# Side-chain replacements in a minibinder against an ABC transporter permease

The target was an ABC transporter permease from Alphaproteobacteria.

Target sequence: MTRSIYKVDPEQDFAFAVEFMEKPVGHHSAGLQRLLNLFRGEPLEGKYVLVCVKPHREWRLARLTGVRGKPVELVGDIRFTDLETAERAVFRLRWKEHTGQDLAIQ

Starting binder sequence: HPKIIYYELVVHGKDGSRLAEAVLKKEDKMLSFVKKVIKDEKVLAVQATKIDDGEPVSKIYLADGDVVILN

Modelled complex:
Amino acid sequence: MTRSIYKVDPEQDFAFAVEFMEKPVGHHSAGLQRLLNLFRGEPLEGKYVLVCVKPHREWRLARLTGVRGKPVELVGDIRFTDLETAERAVFRLRWKEHTGQDLAIQ
Amino acid sequence: HPKIIYYELVVHGKDGSRLAEAVLKKEDKMLSFVKKVIKDEKVLAVQATKIDDGEPVSKIYLADGDVVILN
Repeated sequence: MTRSIYKVDPEQDFAFAVEFMEKPVGHHSAGLQRLLNLFRGEPLEGKYVLVCVKPHREWRLARLTGVRGKPVELVGDIRFTDLETAERAVFRLRWKEHTGQDLAIQ
Repeated sequence: HPKIIYYELVVHGKDGSRLAEAVLKKEDKMLSFVKKVIKDEKVLAVQATKIDDGEPVSKIYLADGDVVILN
């Protein structure tokens, strides 16, 4: 099976990161969709995810263990009360994981 | 305008392989599929992506019953 060789480029993909930070939830451009699909296609071990602690009210950051039957590993103590803020936080972590660089927006 | 809503599912194995893929149109059928499949000891997780006219939302269903959001 041939895997995609697309890699996140912190210069060329920056405009898509800006787009995401402006509107994390909702309709996204084709370029941003491609970037998000790359993130979604990552191996499950260690993948950053959001855990919905209170429906529509509270989320927490976590990582998948990649081990059947083990609970997700919660990351940090922050309890997000706004989904868009939570999605921005996850995107920043994935950006850094893929590029080695913090996302320098605001 | 009428929208096409459906679910793309990927069954992830413990060895990192993709054990199965499915497309289902109804949420209750998607959830029934997940419930049945997750009982198999070879299955690590079921990833379900809701396709809603260009707004995909992914969830991962785990064997311990947790459901997490993937974006």

All structures, and all gains, losses and neutral effects, were computed rather than measured.

## Binder loops and the C-terminal segment

With D40L, the complex was predicted to form less readily. Neither the starting binder nor this loop mutant could be placed reliably on the target, so contacts offered no explanation. The starting sequence remained the template, the best design so far and the basis of the next mutant.

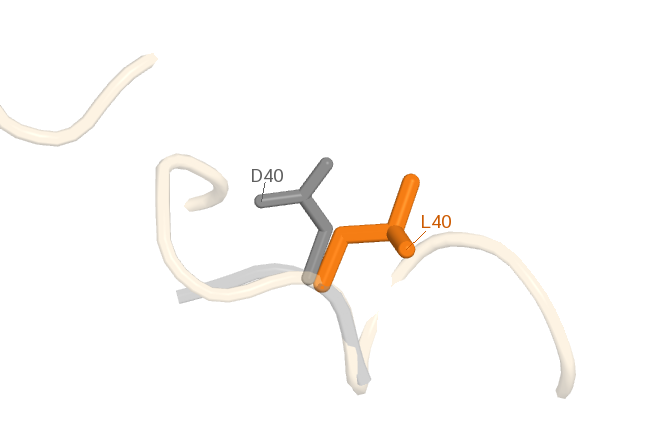
D40L, with the old binder laid onto the new pose, the old side chain gray and the new one orange; target residues, blue in close-ups, are too distant to appear. Here and below, any dashes link polar atoms that lie close in one sampled model; some don't hold up in repeat predictions, and the text doesn't count them.

The D66E mutant, modelled with the target, appeared to be a weaker binder. Lengthening this acidic side chain in the fifth strand left the binding mode unresolved, and the replacement was dropped.

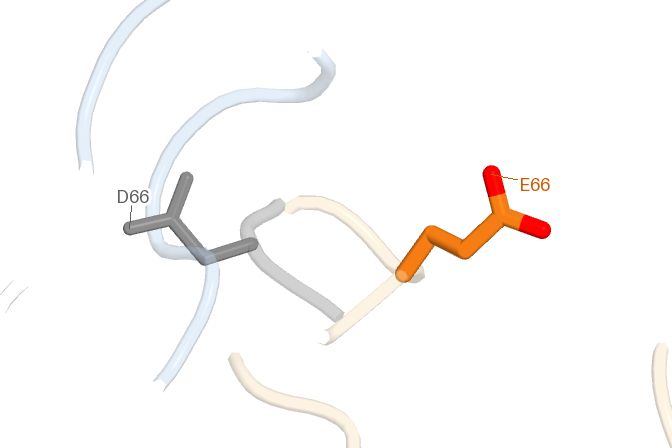
D66E, with the old binder laid onto the new pose and no target residue near enough to draw.

Against the template, L70N was predicted to give a far better binder. A well-defined complex emerged, in which binder Asn70 hydrogen-bonded to target Arg94 and the backbone of target Arg40 and rested against target Lys47. An amide probably suited this polar, basic site because it could make hydrogen bonds unavailable to a leucine side chain. The mutant became the template.

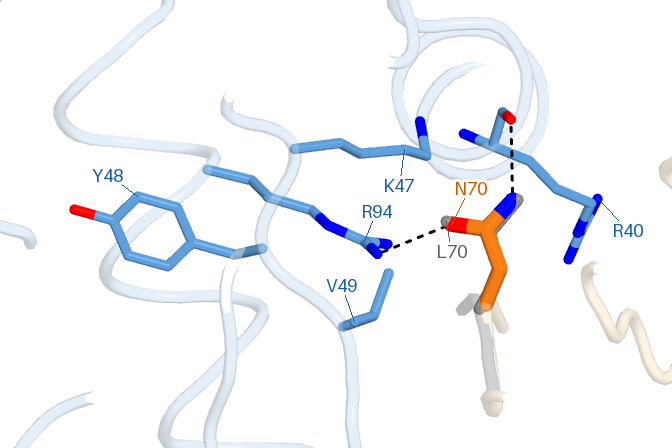
L70N among target Arg40, Lys47, Tyr48, Val49 and Arg94.

## Target surfaces around His27, Leu44 and Arg68

Put simply, E55V was expected to make the binder stick more tightly. In the fourth strand, both glutamate and valine lay against target Gly26 and His27, so no new contact explained the gain. Valine's preference for strands, or the lower cost of burying an uncharged group, may have contributed. E55V was carried forward.

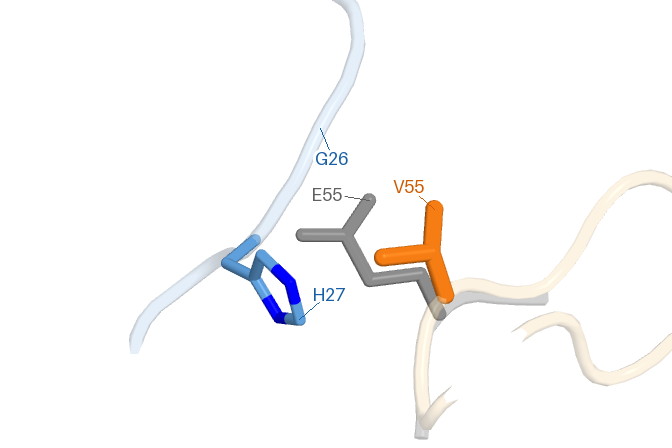
E55V beside target Gly26 and His27.

With L44M/D64L, the complex was predicted to form far less readily. Binder Leu44 had nestled against target Leu44, Gly66, Val67 and Arg68, whereas binder Asp64 had only grazed target Gly69, Lys70 and Pro71. The mutant had no reliable binding mode and was discarded, although neither replacement could be blamed individually.

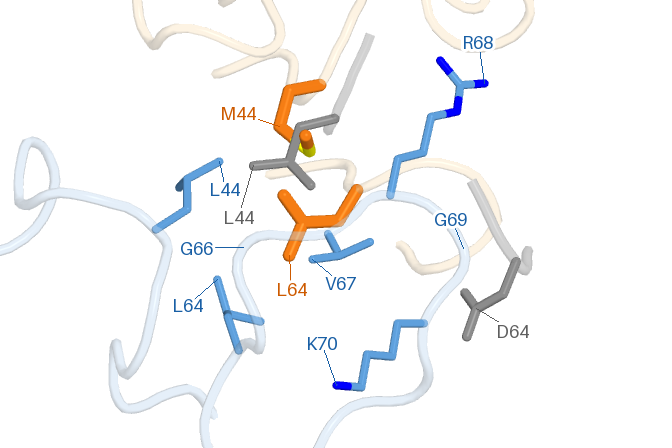
L44M/D64L with target Leu44, Leu64 and the loop from Gly66 to Lys70.

Modelled with the target, H12Y/V68N seemed a much weaker binder and was not kept. Binder His12 had contacted target Leu44, and binder Val68 had met target Val49, but the mutant could not be placed with confidence. A bulkier ring at the first site, a polar amide at the second, or both could have been responsible.

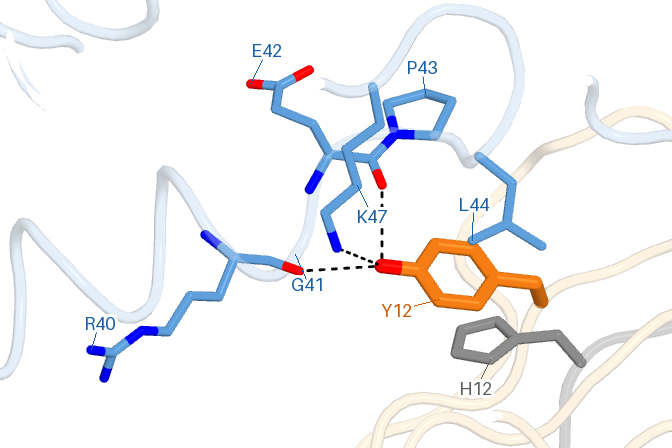
H12Y near target Arg40, Glu42, Pro43, Leu44 and Lys47.

Relative to the template, L44K was predicted to leave a far poorer binder. The lysine still touched target Leu44 and formed a salt bridge with target Glu45, but gave up leucine's contacts with target Gly66, Val67 and Arg68. Binder Lys14, Ile38 and Asp40 also lost their hold on that arginine. Leucine apparently helped seat the target loop, and it was retained.

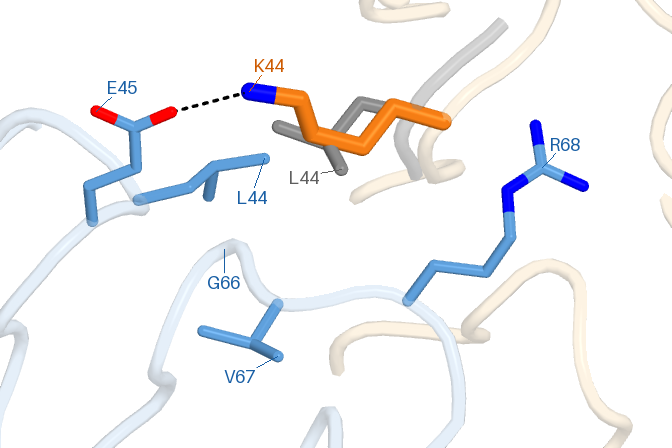
L44K with target Leu44, Glu45, Gly66, Val67 and Arg68.

In short, A63P/D64T was expected to leave the binder sticking about as before. Binder Pro63 lay against target Arg68 as alanine had, and binder Thr64 exchanged aspartate's glancing contacts for packing against target Gly69. The loop seemed to tolerate the pair, and the template was unchanged.

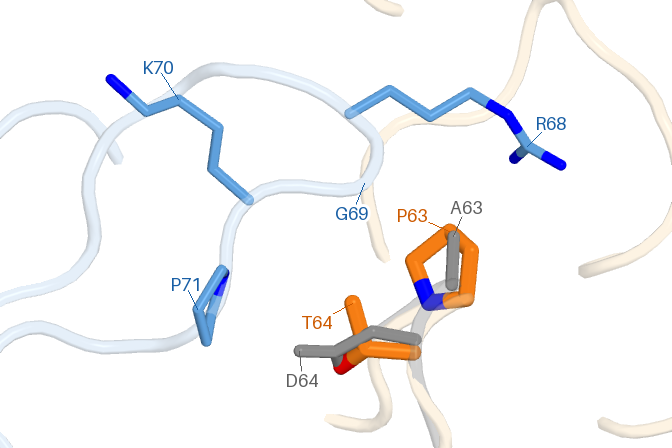
A63P/D64T alongside target Arg68, Gly69, Lys70 and Pro71.

## The basic site and neighbouring strands

After N70D, the complex was predicted to form about as readily. Binder Asp70 made salt bridges with target Lys47 and Arg94 but lacked asparagine's hydrogen bond and packing with target Arg40, which also lost contact with binder Ser58. Charge pairing plausibly offset these losses. Asparagine stayed in the template.

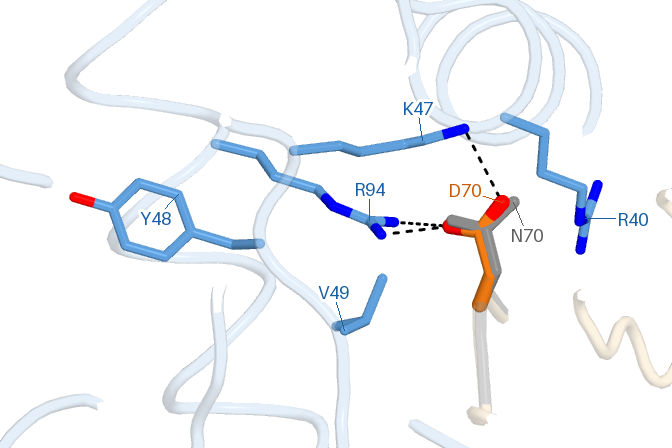
N70D among target Arg40, Lys47, Tyr48, Val49 and Arg94.

The V57F/D64N mutant, as modelled, appeared to be a stronger binder and became the template. Binder Phe57 brushed target Leu83, whereas valine had made no steady contact, and binder Asn64 settled against target Gly69, which aspartate had only skimmed. Binder Asp66 gained a hydrogen bond to the backbone of target Val72, while binder Gln47 lost one to the backbone of target Arg40. The benefit could not be assigned to either replacement alone.

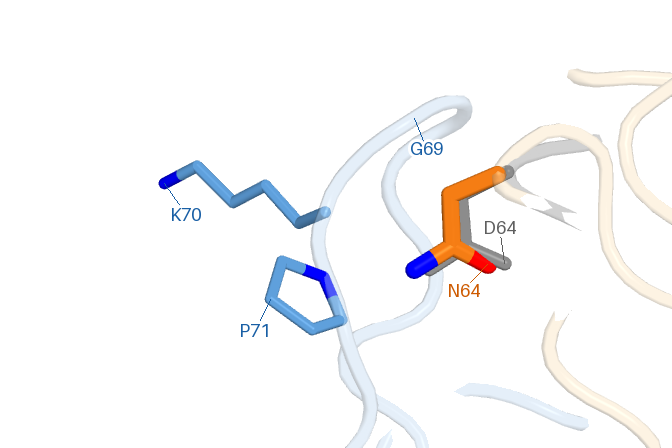
D64N beside target Gly69, Lys70 and Pro71.

Against this template, V68Q was predicted to give a poorer binder. Valine had packed against target Val49 and Leu64; glutamine kept the former but exchanged the latter for target Val72. Binder Ser58, Asn64 and Asp66 lost contacts, although binder Gln47 and Leu62 gained some. A longer, polar side chain probably matched this hydrophobic patch less well, and valine was kept.

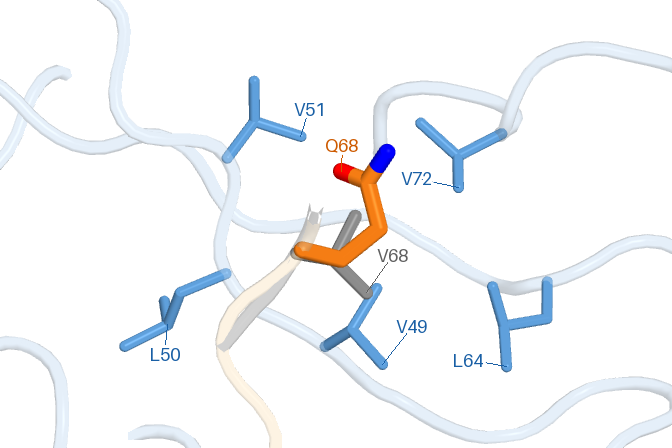
V68Q with target Val49, Leu50, Val51, Leu64 and Val72.

Put plainly, V68E was expected to make the binder stick far less tightly. Valine's fit against target Val49 and Leu64 gave way to an unresolved binding mode. Since glutamate resembles glutamine in size, the greater loss suggested an added penalty for burying charge. The mutant was set aside.

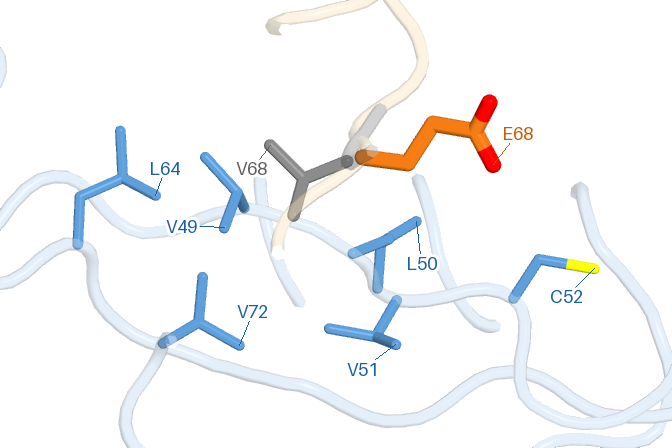
V68E laid onto the earlier design's pose, near target Val49, Val51, Leu64 and Val72.

## The flanks at target Arg68, Arg40 and Leu50

With I38D/D53L, the complex was predicted to form less readily. In the binder's helix, Asp38 formed a salt bridge with target Arg68 in place of isoleucine's backbone hydrogen bond. Binder Asp40 also lost its backbone bond to that arginine, while binder Glu41 gained contact with it. Binder position 53 scarcely reached target His27 before or after. Disturbed backbone bonding was a possible cause, but the replacements were not separated, and neither was kept.

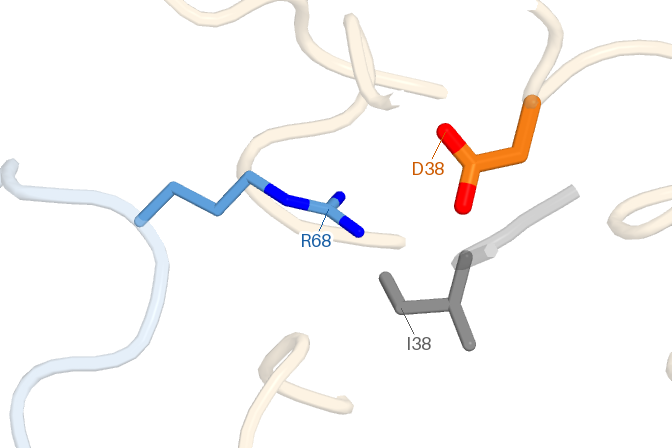
I38D and target Arg68, with the old binder laid onto the new pose.

In the modelled complex, N64M/N70E seemed a far weaker binder and was discarded. Binder Met64 preserved the contact with target Gly69. Binder Glu70 formed a salt bridge with target Lys47 but lost asparagine's hydrogen bonds to target Arg40 and Arg94. Bonds from binder Asp66 to target Val72 and binder Asn71 to target Glu87 also disappeared, though others formed. Glutamate may have been too long for a site that accepted aspartate, but methionine could also have contributed.

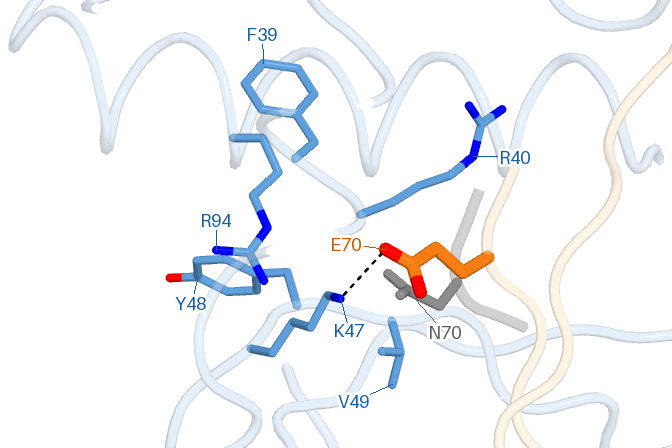
N70E among target Phe39, Arg40, Lys47, Tyr48, Val49 and Arg94.

Compared with the template, N64M/I69L was predicted to yield a poorer binder. Binder Leu69 kept isoleucine's backbone pairing with target Leu50 and added packing against it, and binder Met64 still met target Gly69. As in the preceding mutant, binder Asp66 lost its bond to target Val72 while binder Gln47 regained its bond to target Arg40. This hinted at a shared effect of methionine without isolating one. The template stood.

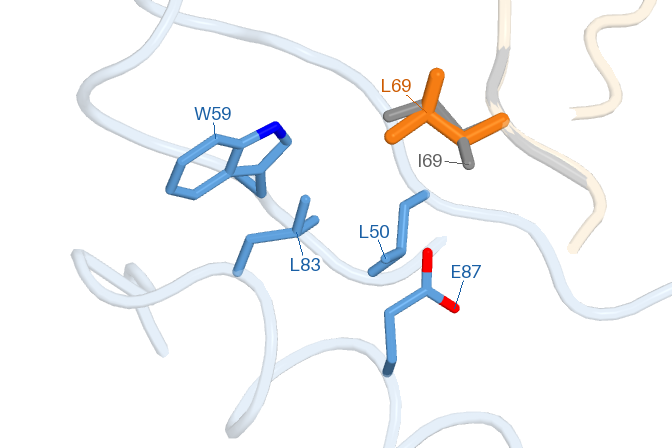
I69L with target Leu50, Trp59, Leu83 and Glu87.

In brief, N70H was expected to make the binder stick less tightly. Histidine touched target Phe39, Arg40, Lys47, Val49 and Arg94 and hydrogen-bonded to Lys47 and Arg94. However, asparagine's bond to the target Arg40 backbone was lost, as was the contact of binder Ser58 with that residue. Unlike aspartate, the ring offered no salt bridges in return, which may explain the decline. It was not adopted.

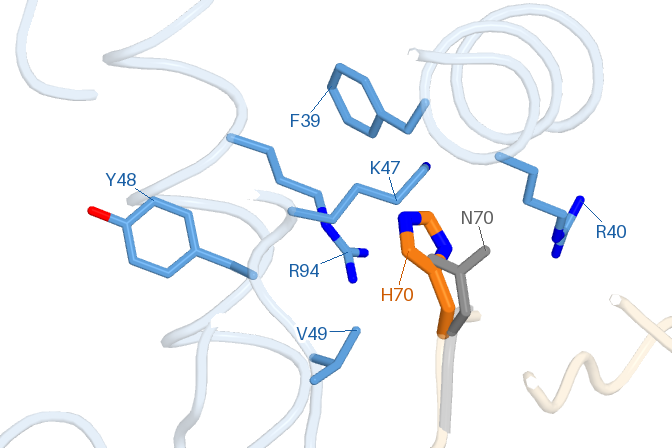
N70H among target Phe39, Arg40, Lys47, Tyr48, Val49 and Arg94.

After E41H, the complex was predicted to form about as readily as before. Both side chains only grazed target Arg68, suggesting that charge at this binder loop position mattered little. Glutamate was retained.

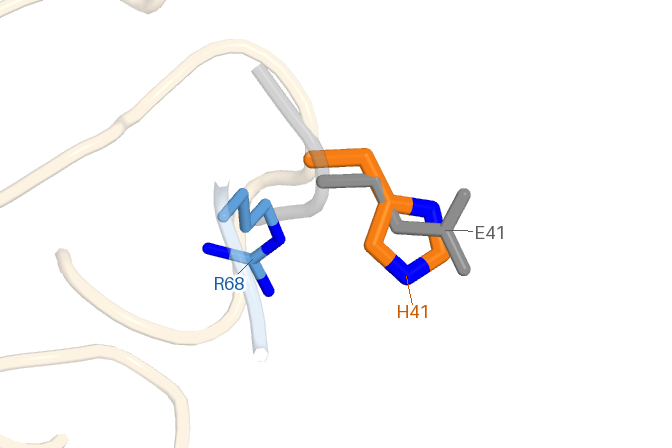
E41H beside target Arg68.

The Q47E mutant, modelled with the target, seemed essentially no different as a binder. Glutamate, like glutamine, made only marginal contact with target Arg40. Binder Ser58 and Asn70 lost packing against that arginine, and Asn70 against target Lys47, without evident cost. The replacement was not carried forward.

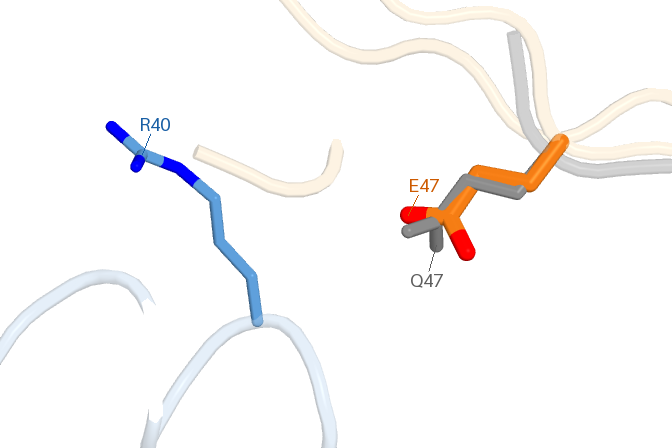
Q47E beside target Arg40.

## The interface as a whole

The best design carried E55V/V57F/D64N/L70N. It had a confidently modelled interface and was predicted to bind far better than the starting design.

Final binder sequence: HPKIIYYELVVHGKDGSRLAEAVLKKEDKMLSFVKKVIKDEKVLAVQATKIDDGVPFSKIYLANGDVVINN

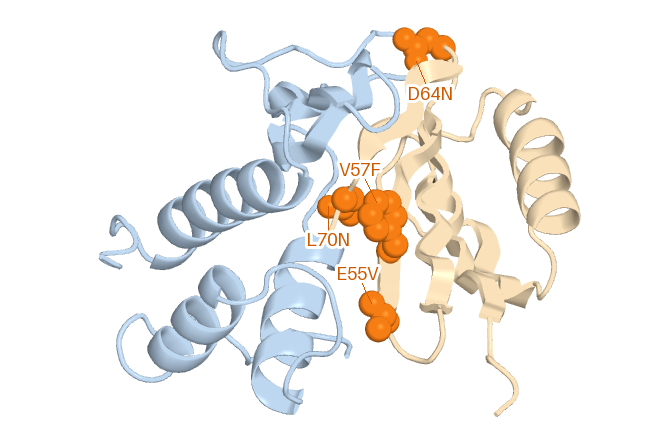
The final complex, with the target pale blue, the binder pale orange and side chains that differ from the start as orange spheres.

The predictions favored a short, polar side chain at binder position 70, facing target Arg40, Lys47 and Arg94: asparagine or, about equally, aspartate. They also favored aliphatic residues at two binder sites, Leu44 against target Leu44 and the Gly66–Arg68 loop, and Val68 against target Val49 and Leu64. Backbone hydrogen bonds joined binder Ile38, Asp40 and Val43 to target Arg68, and binder Ile69 to target Leu50. At the periphery, valine was preferred to glutamate at binder position 55, and binder Phe57 and Asn64 were favored as a pair.

The predictions argued against lysine at binder position 44, polar or charged residues at 68, and leucine or histidine at 70. Large hydrophobic residues at binder position 64 were suspect but never examined alone. Added salt bridges or broader packing brought no predicted gain when they came at the expense of the backbone-mediated hydrogen bonds around target Arg40 and Arg68.